Engineer: The site on our target, UDP-N-acetylbacillosamine N-acetyltransferase from Planctomycetota, mixes glycine-rich loops and greasy side chains with charges of both signs. How does a nanobody cover the nonpolar parts while accommodating the charged ones?

The target sequence is: MTDQIKEKGQGALLIYGAGGHGHVIAEAAKLAGFQVLGFVDDEAKLGDEMSLPLFQLNDERVVGAAIIVAVGDNLARRRITSDLVASGRHLANVVHPSAMVSESVGMGQGVFVGAGSIINSCAFLRDGVVINSGAVVEHHCQVNEYAHVGPGCVMGGGVSVGTCAMVGLGSRVLPRVKIGAYATIGAGAVVTTDVRESARVVGMPAKELSQVSAS

The starting nanobody is: QVQLQESGGGLVQAGESLRLSCAASGGTSSLNYIGWFRQAPGKEREFVASIILREGKAYAMDFVKGRFTISRDNSKNTLYLQMNSLKPEDTAVYYCAASVSEFFGILPRFFDYWGQGTQVTVSS

Here is the predicted structure of the unmutated complex.
């Protein structure tokens, strides 16, 4: 086991989450040189149509493998990741080989960087961040813990993205904009001004939706 | 699969109220968002309001702020749109819609399931 893992160059990897995002990460990890052992998924069952084996977390065959949490929901990803770290598991970063990541970029743990993305000089991607396919994170951006920068997003230089924020599919964020923690940028929005914590913005230019009673 | 059925539309006078209902059935546990769109004659469908199911919070467009509220009866798996102070420009077919997408959007294409629509007509 150990010798075979060393021959792969990155080591053994277990993927938590067998949905669409999990399969995307599995392919990226294989291309990045991980030995991808398989999935753990709370809802998947043995015998489901999956490309890789399903394991229990405590299976002796996988207890030594690094883990990446492939759960799209930011709060769920944070909760699961926190539980895994508390139990002594080690997180991996998975960076698709086609991503263009500047040498000056800092990364936390449990980070996914998708195919075709560009992460420019002096950006920082904190723990549990997802940079999805084709996203552009310009120089000096700060992407805080468990934020998700959606496919095809373009963020100008010096943008900050708060903890657990969701930057929706194909949105554009002007330079130096501050996106608050837990905010949601609607798909295709053009964000021209700061977004307050927990706000949900849509449109071009992006405007905040009114939160209303939901009883 | 998920099925959505609207009710409660009708003809009302300007200034009156209506309450629309949307009964959801089928595999609703997979839904992330459920809400309302409307389509006036000759216009595109436009987003009105939705509940983000994971958060339990609701959001609405500014054009209905203060007049419409959205609520949910979890025990009946039913979504409501309370429409107060109705105006002739609120005349439209109202659609219930739901999405499994993890990305939020207000365009119709982000919603996977649709009801048949219920007509609301506001006369002056």

Analyst: It approaches mainly through CDR2, CDR3 and nearby framework residues, numbered here sequentially along the chain. Every structure and binding effect we discuss is a computed prediction, not a laboratory measurement. Each mutant is compared with the parent sequence, the best design so far.

Engineer: What does Ala58Val+Glu102Thr+Ile106Met do to the nanobody?

Analyst: It is expected to be a much weaker binder. In the parent, CDR2's Ala58 forms a backbone hydrogen bond with target Val212, while in CDR3, Glu102 grazes the target and Ile106 rests on its Val202. The mutant has no reliable docked position, so no single change can be blamed.

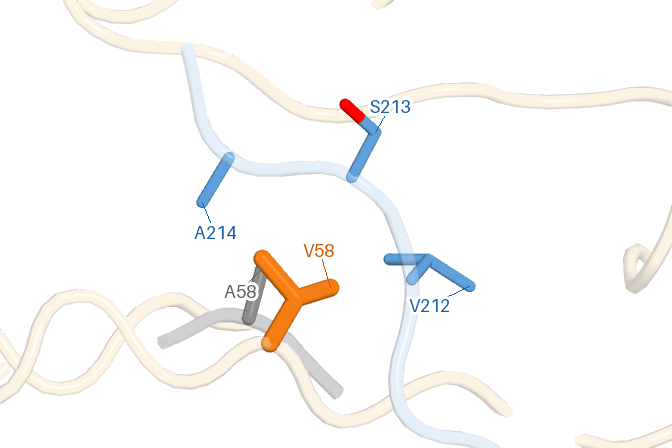
Ala58Val, overlaid on the parent's pose beside Val212, Ser213 and Ala214, with the old side chain gray, the new one orange and target residues blue. Here and below, any dashes link polar atoms that lie close in one sampled model; the description keeps to bonds found in a majority of the models.

Engineer: And Ile51Asp+Arg54Ser+Tyr59Ala, all in CDR2?

Analyst: The modelled interface deteriorates sharply. Asp51 hardly reaches target Ala214, which Ile51 lay against. Ser54 loses arginine's salt bridge to target Asp73. Ala59 keeps target Leu209 but gives up the tyrosine's contacts with Arg200 and Gln211. Losing a charge pair and nonpolar cover together is the likely cost.

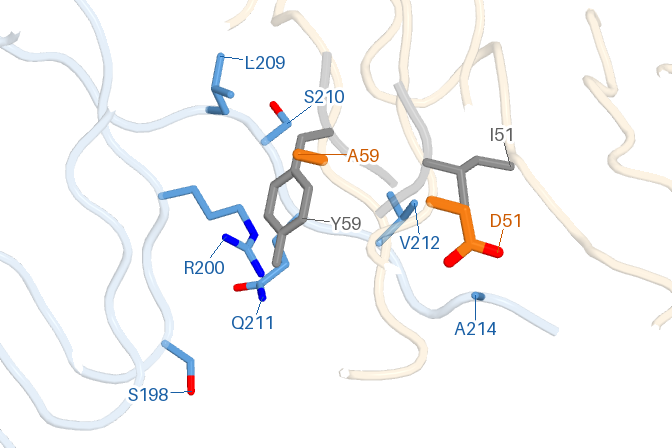
Tyr59Ala and Ile51Asp near target Arg200, Leu209, Gln211 and Ala214.

Engineer: How about Ile51Val+Tyr59Trp+Phe103Trp?

Analyst: The modelled interface improves, and this becomes the parent sequence. In CDR3, Trp103 keeps the phenylalanine's contacts with target His148, Gly150, Pro151, Met166 and Leu169, and adds Gly168. Glycines leave backbone exposed, which may suit a broad, flat ring. Trp59 meets the same partners as tyrosine, and Val51 only brushes target Ala214. The credit cannot be divided among the three.

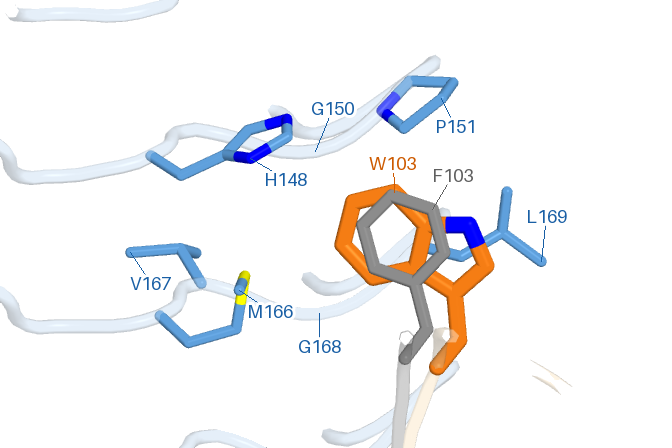
Phe103Trp with target His148, Gly150, Pro151, Met166, Gly168 and Leu169.

Engineer: What happens with Phe104Tyr alone?

Analyst: It is expected to help, and it carries forward. Both residues make a backbone hydrogen bond to target Ala187 and lie against Arg200, Val202 and Leu209. A hydroxyl might suit the partly polar surroundings, but the unchanged contacts do not explain the gain.

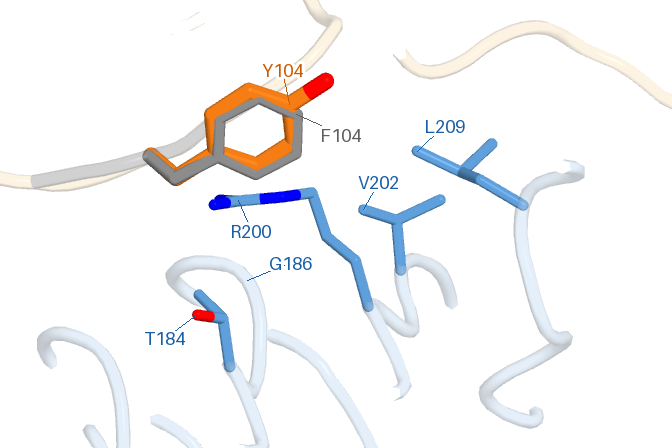
Phe104Tyr near target Arg200, Val202 and Leu209.

Engineer: What about Gly56Ala+Lys57Asn+Ile106Gly?

Analyst: That combination is expected to hurt badly. The parent's Gly56 and Lys57, in CDR2, only skim the target around Ala214, while Ile106 covers target Val202. Glycine removes that side chain and may loosen CDR3, but with no dependable pose for the mutant, the cause stays uncertain.

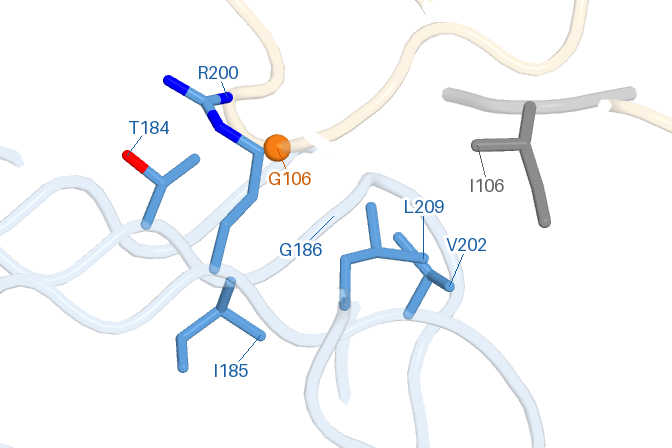
Ile106Gly, overlaid on the parent's pose near target Thr184, Val202 and Leu209.

Engineer: How does Gly56Ala+Trp59Phe+Tyr104Gln fare?

Analyst: We expect a weaker binder. Ala56 remains peripheral, and Phe59 keeps tryptophan's partners. Gln104 holds the backbone bond but loses the ring's packing on target Arg200, Val202 and Leu209. The binder's Trp103 also shifts from target His148, Gly150 and Pro151 toward Thr184, Arg200 and Val202, perhaps filling the vacated space.

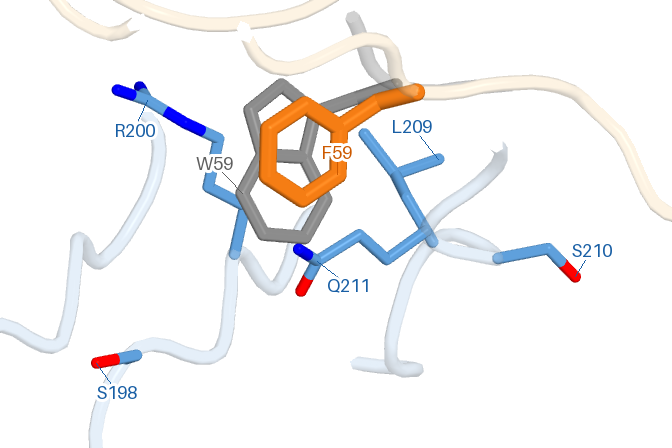
Trp59Phe beside target Arg200, Leu209 and Gln211.

Engineer: And Glu102Met by itself?

Analyst: The modelled interface is about as good as before, so the parent stays. Glu102 has no consistent partner in this parent, whereas methionine reaches target Gly72. That small added contact apparently counts for little.

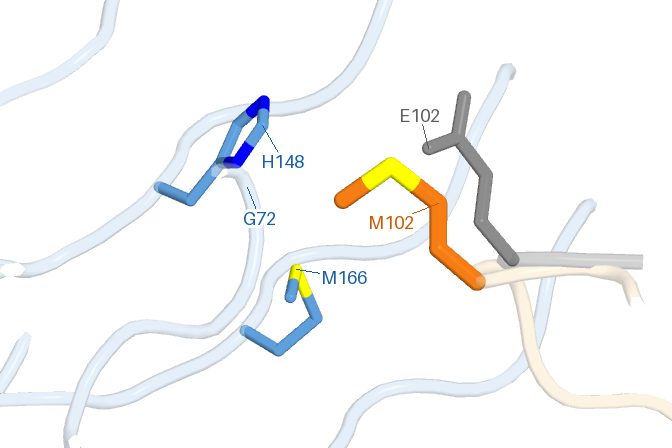
Glu102Met near target Gly72, His148 and Met166.

Engineer: What follows from Val51Lys+Glu55Arg+Ala58Tyr?

Analyst: A far weaker binder is expected. In the parent, Glu55 forms a salt bridge with target Arg200, so an arginine there could replace attraction with repulsion. Lys51 adds more positive charge, and Tyr58 puts a large ring where a methyl group met target Val212 and Ala214. These are only suspects, since the mutant's placement is unresolved.

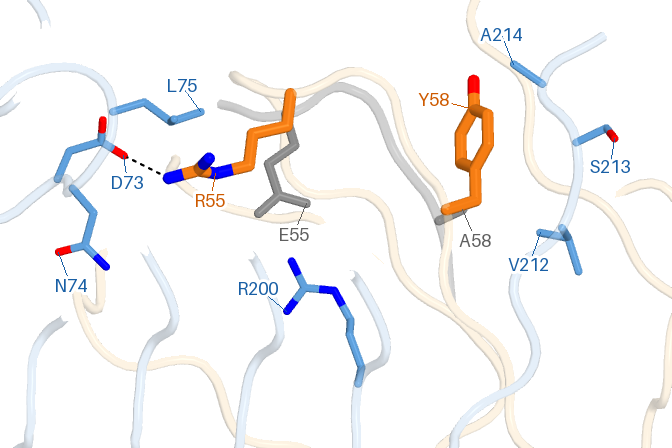
Ala58Tyr and Glu55Arg with target Asp73, Arg200, Val212 and Ala214.

Engineer: What does Ala58Ile do alone?

Analyst: It is expected to hurt. Isoleucine preserves the backbone bond to target Val212 and the packing on Val212 and Ala214, so the contacts show no obvious loss. My inference is that the closely paired backbones leave little room for more than alanine.

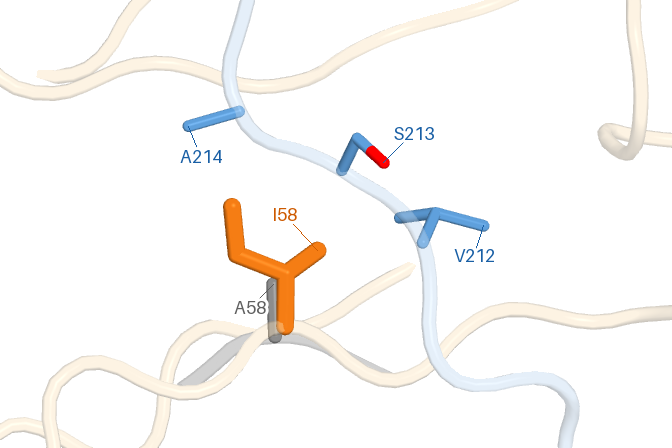
Ala58Ile beside target Val212, Ser213 and Ala214.

Engineer: How does Trp103Glu+Tyr104Leu+Ile106Asp, in CDR3, compare?

Analyst: The modelled interface deteriorates severely. Glu103 trades the tryptophan's whole patch for a hydrogen bond to the backbone of target Leu169. Leu104 keeps tyrosine's contacts and adds Thr184 and Gly186, while Asp106 sets a charge against the target's nonpolar Val202. The binder's Asp62 also loses its hydrogen bond to target Ser210. The two acids, which are costly to bury, look more suspect than the leucine.

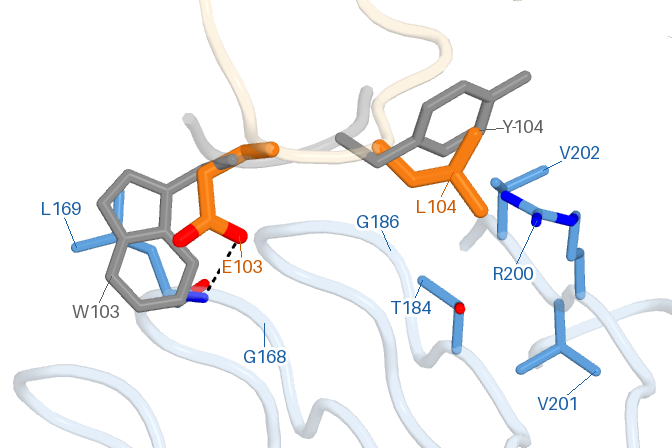
Tyr104Leu and Trp103Glu with target Leu169, Thr184, Arg200 and Val202.

Engineer: What about Arg54Ser+Trp59Tyr+Ile106Val?

Analyst: This mutant is expected to be a weaker binder. Tyr59 and Val106 keep their predecessors' partners, but Ser54 no longer holds target Asp73. The missing salt bridge is the most visible cause, though the two smaller side chains may contribute.

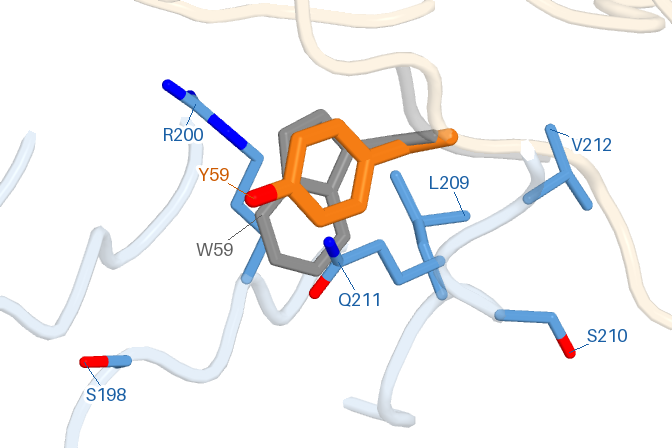
Trp59Tyr beside target Arg200, Leu209 and Gln211.

Engineer: And Asn32Ser+Glu102Met+Gly105Ser?

Analyst: It is expected to be a stronger binder, and it takes over as the parent sequence. Met102 now lies against target Met166 as well as Gly72, and the binder's Phe110 regains contact with target Leu169. Neither position 32, in CDR1, nor 105, in CDR3, steadily touches the target before or after. Since Glu102Met alone was neutral, one or both serines seem to matter, possibly by shaping the loops.

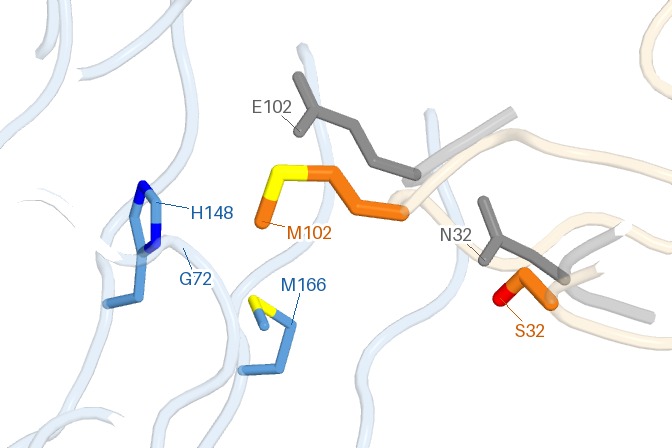
Glu102Met and Asn32Ser, shown with target Gly72, His148 and Met166.

Engineer: What is the effect of Arg54Asn+Ala58Val+Tyr104Gln?

Analyst: The modelled interface deteriorates greatly. Asn54 only grazes target Asp73, with no salt bridge. Val58 keeps target Val212 but loses Ala214. Gln104 touches target Thr184 and hydrogen-bonds to Arg200, yet abandons Val202 and Leu209. The new polar bond apparently cannot offset the combined losses.

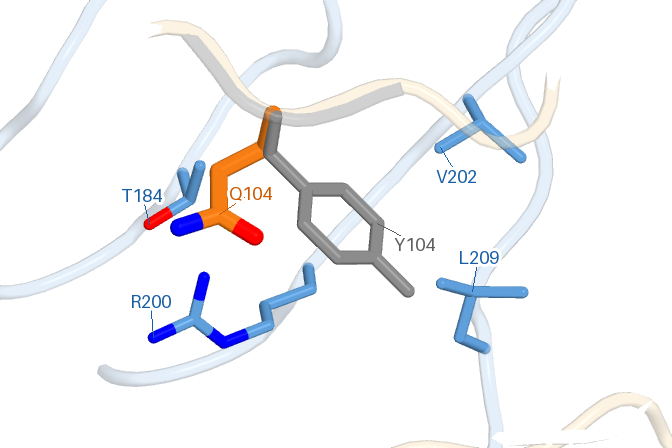
Tyr104Gln near target Thr184, Arg200, Val202 and Leu209.

Engineer: And Trp59Thr on its own?

Analyst: That change is expected to hurt. Threonine hydrogen-bonds to target Arg200 and touches Leu209 and Ser210, but loses Gln211, while the binder's Ala58 slips off target Ala214. Even with an added bond from the binder's Lys57 backbone to Arg200, a small polar group seems a poor substitute for the broad ring.

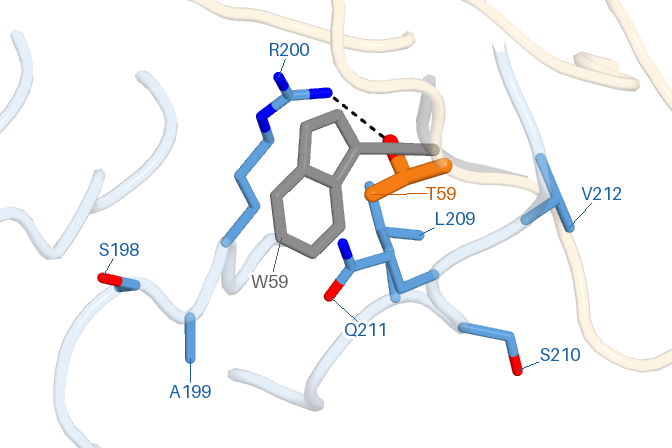
Trp59Thr with target Arg200, Leu209, Ser210 and Gln211.

Engineer: What does Tyr104Asp do?

Analyst: It is expected to make a much weaker binder. Aspartate keeps the backbone bond to target Ala187 and forms a salt bridge with Arg200, but leaves Val202 and Leu209. Meanwhile, the binder's Glu55 loses its own bridge to Arg200. The likely result is one charge pair swapped for another at the price of nonpolar packing.

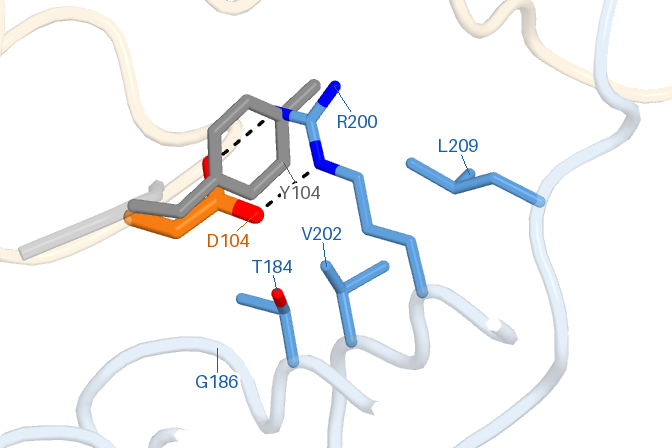
Tyr104Asp near target Thr184, Arg200, Val202 and Leu209.

Engineer: Which design comes out best overall?

Analyst: The one carrying Asn32Ser+Ile51Val+Tyr59Trp+Glu102Met+Phe103Trp+Phe104Tyr+Gly105Ser. It is expected to be a much stronger binder than the starting nanobody, and its interface is predicted with confidence.

Its sequence is: QVQLQESGGGLVQAGESLRLSCAASGGTSSLSYIGWFRQAPGKEREFVASVILREGKAWAMDFVKGRFTISRDNSKNTLYLQMNSLKPEDTAVYYCAASVSMWYSILPRFFDYWGQGTQVTVSS

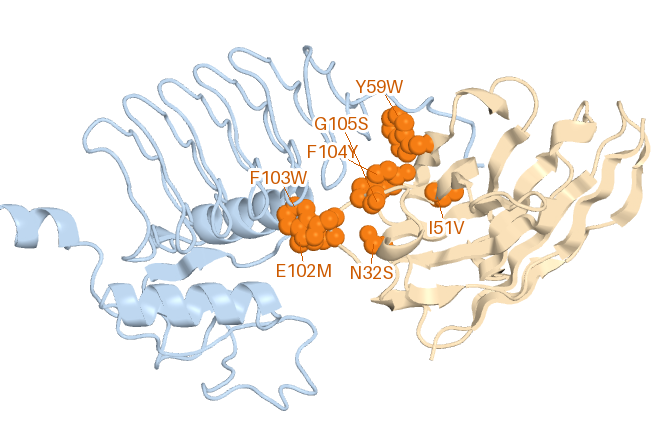
The final complex, with the target pale blue, the binder pale orange and side chains that differ from the start as orange spheres.

Engineer: So what does this target want from a binder?

Analyst: The predictions favor aromatic rings at three binder positions: Trp59 against target Arg200, Leu209 and Gln211; Trp103 across the patch around Pro151, Met166 and Leu169; and Tyr104 on Arg200, Val202 and Leu209. The binder's Met102, Ile106 and Phe110 extend the nonpolar cover, with Met102 favored only in the company of Ser32 and Ser105.

They also favor keeping binder Arg54 opposite target Asp73 and binder Glu55 opposite target Arg200, although neither was changed alone. Backbone bonds from binder positions 58, 60 and 104 reach target Val212, Ser210 and Ala187 respectively, and position 58 does best as a small alanine.

They disfavor bulk at 58, acids on the nonpolar CDR3 contacts, and exchanging a ring for a small polar side chain, even when it gains a hydrogen bond or salt bridge.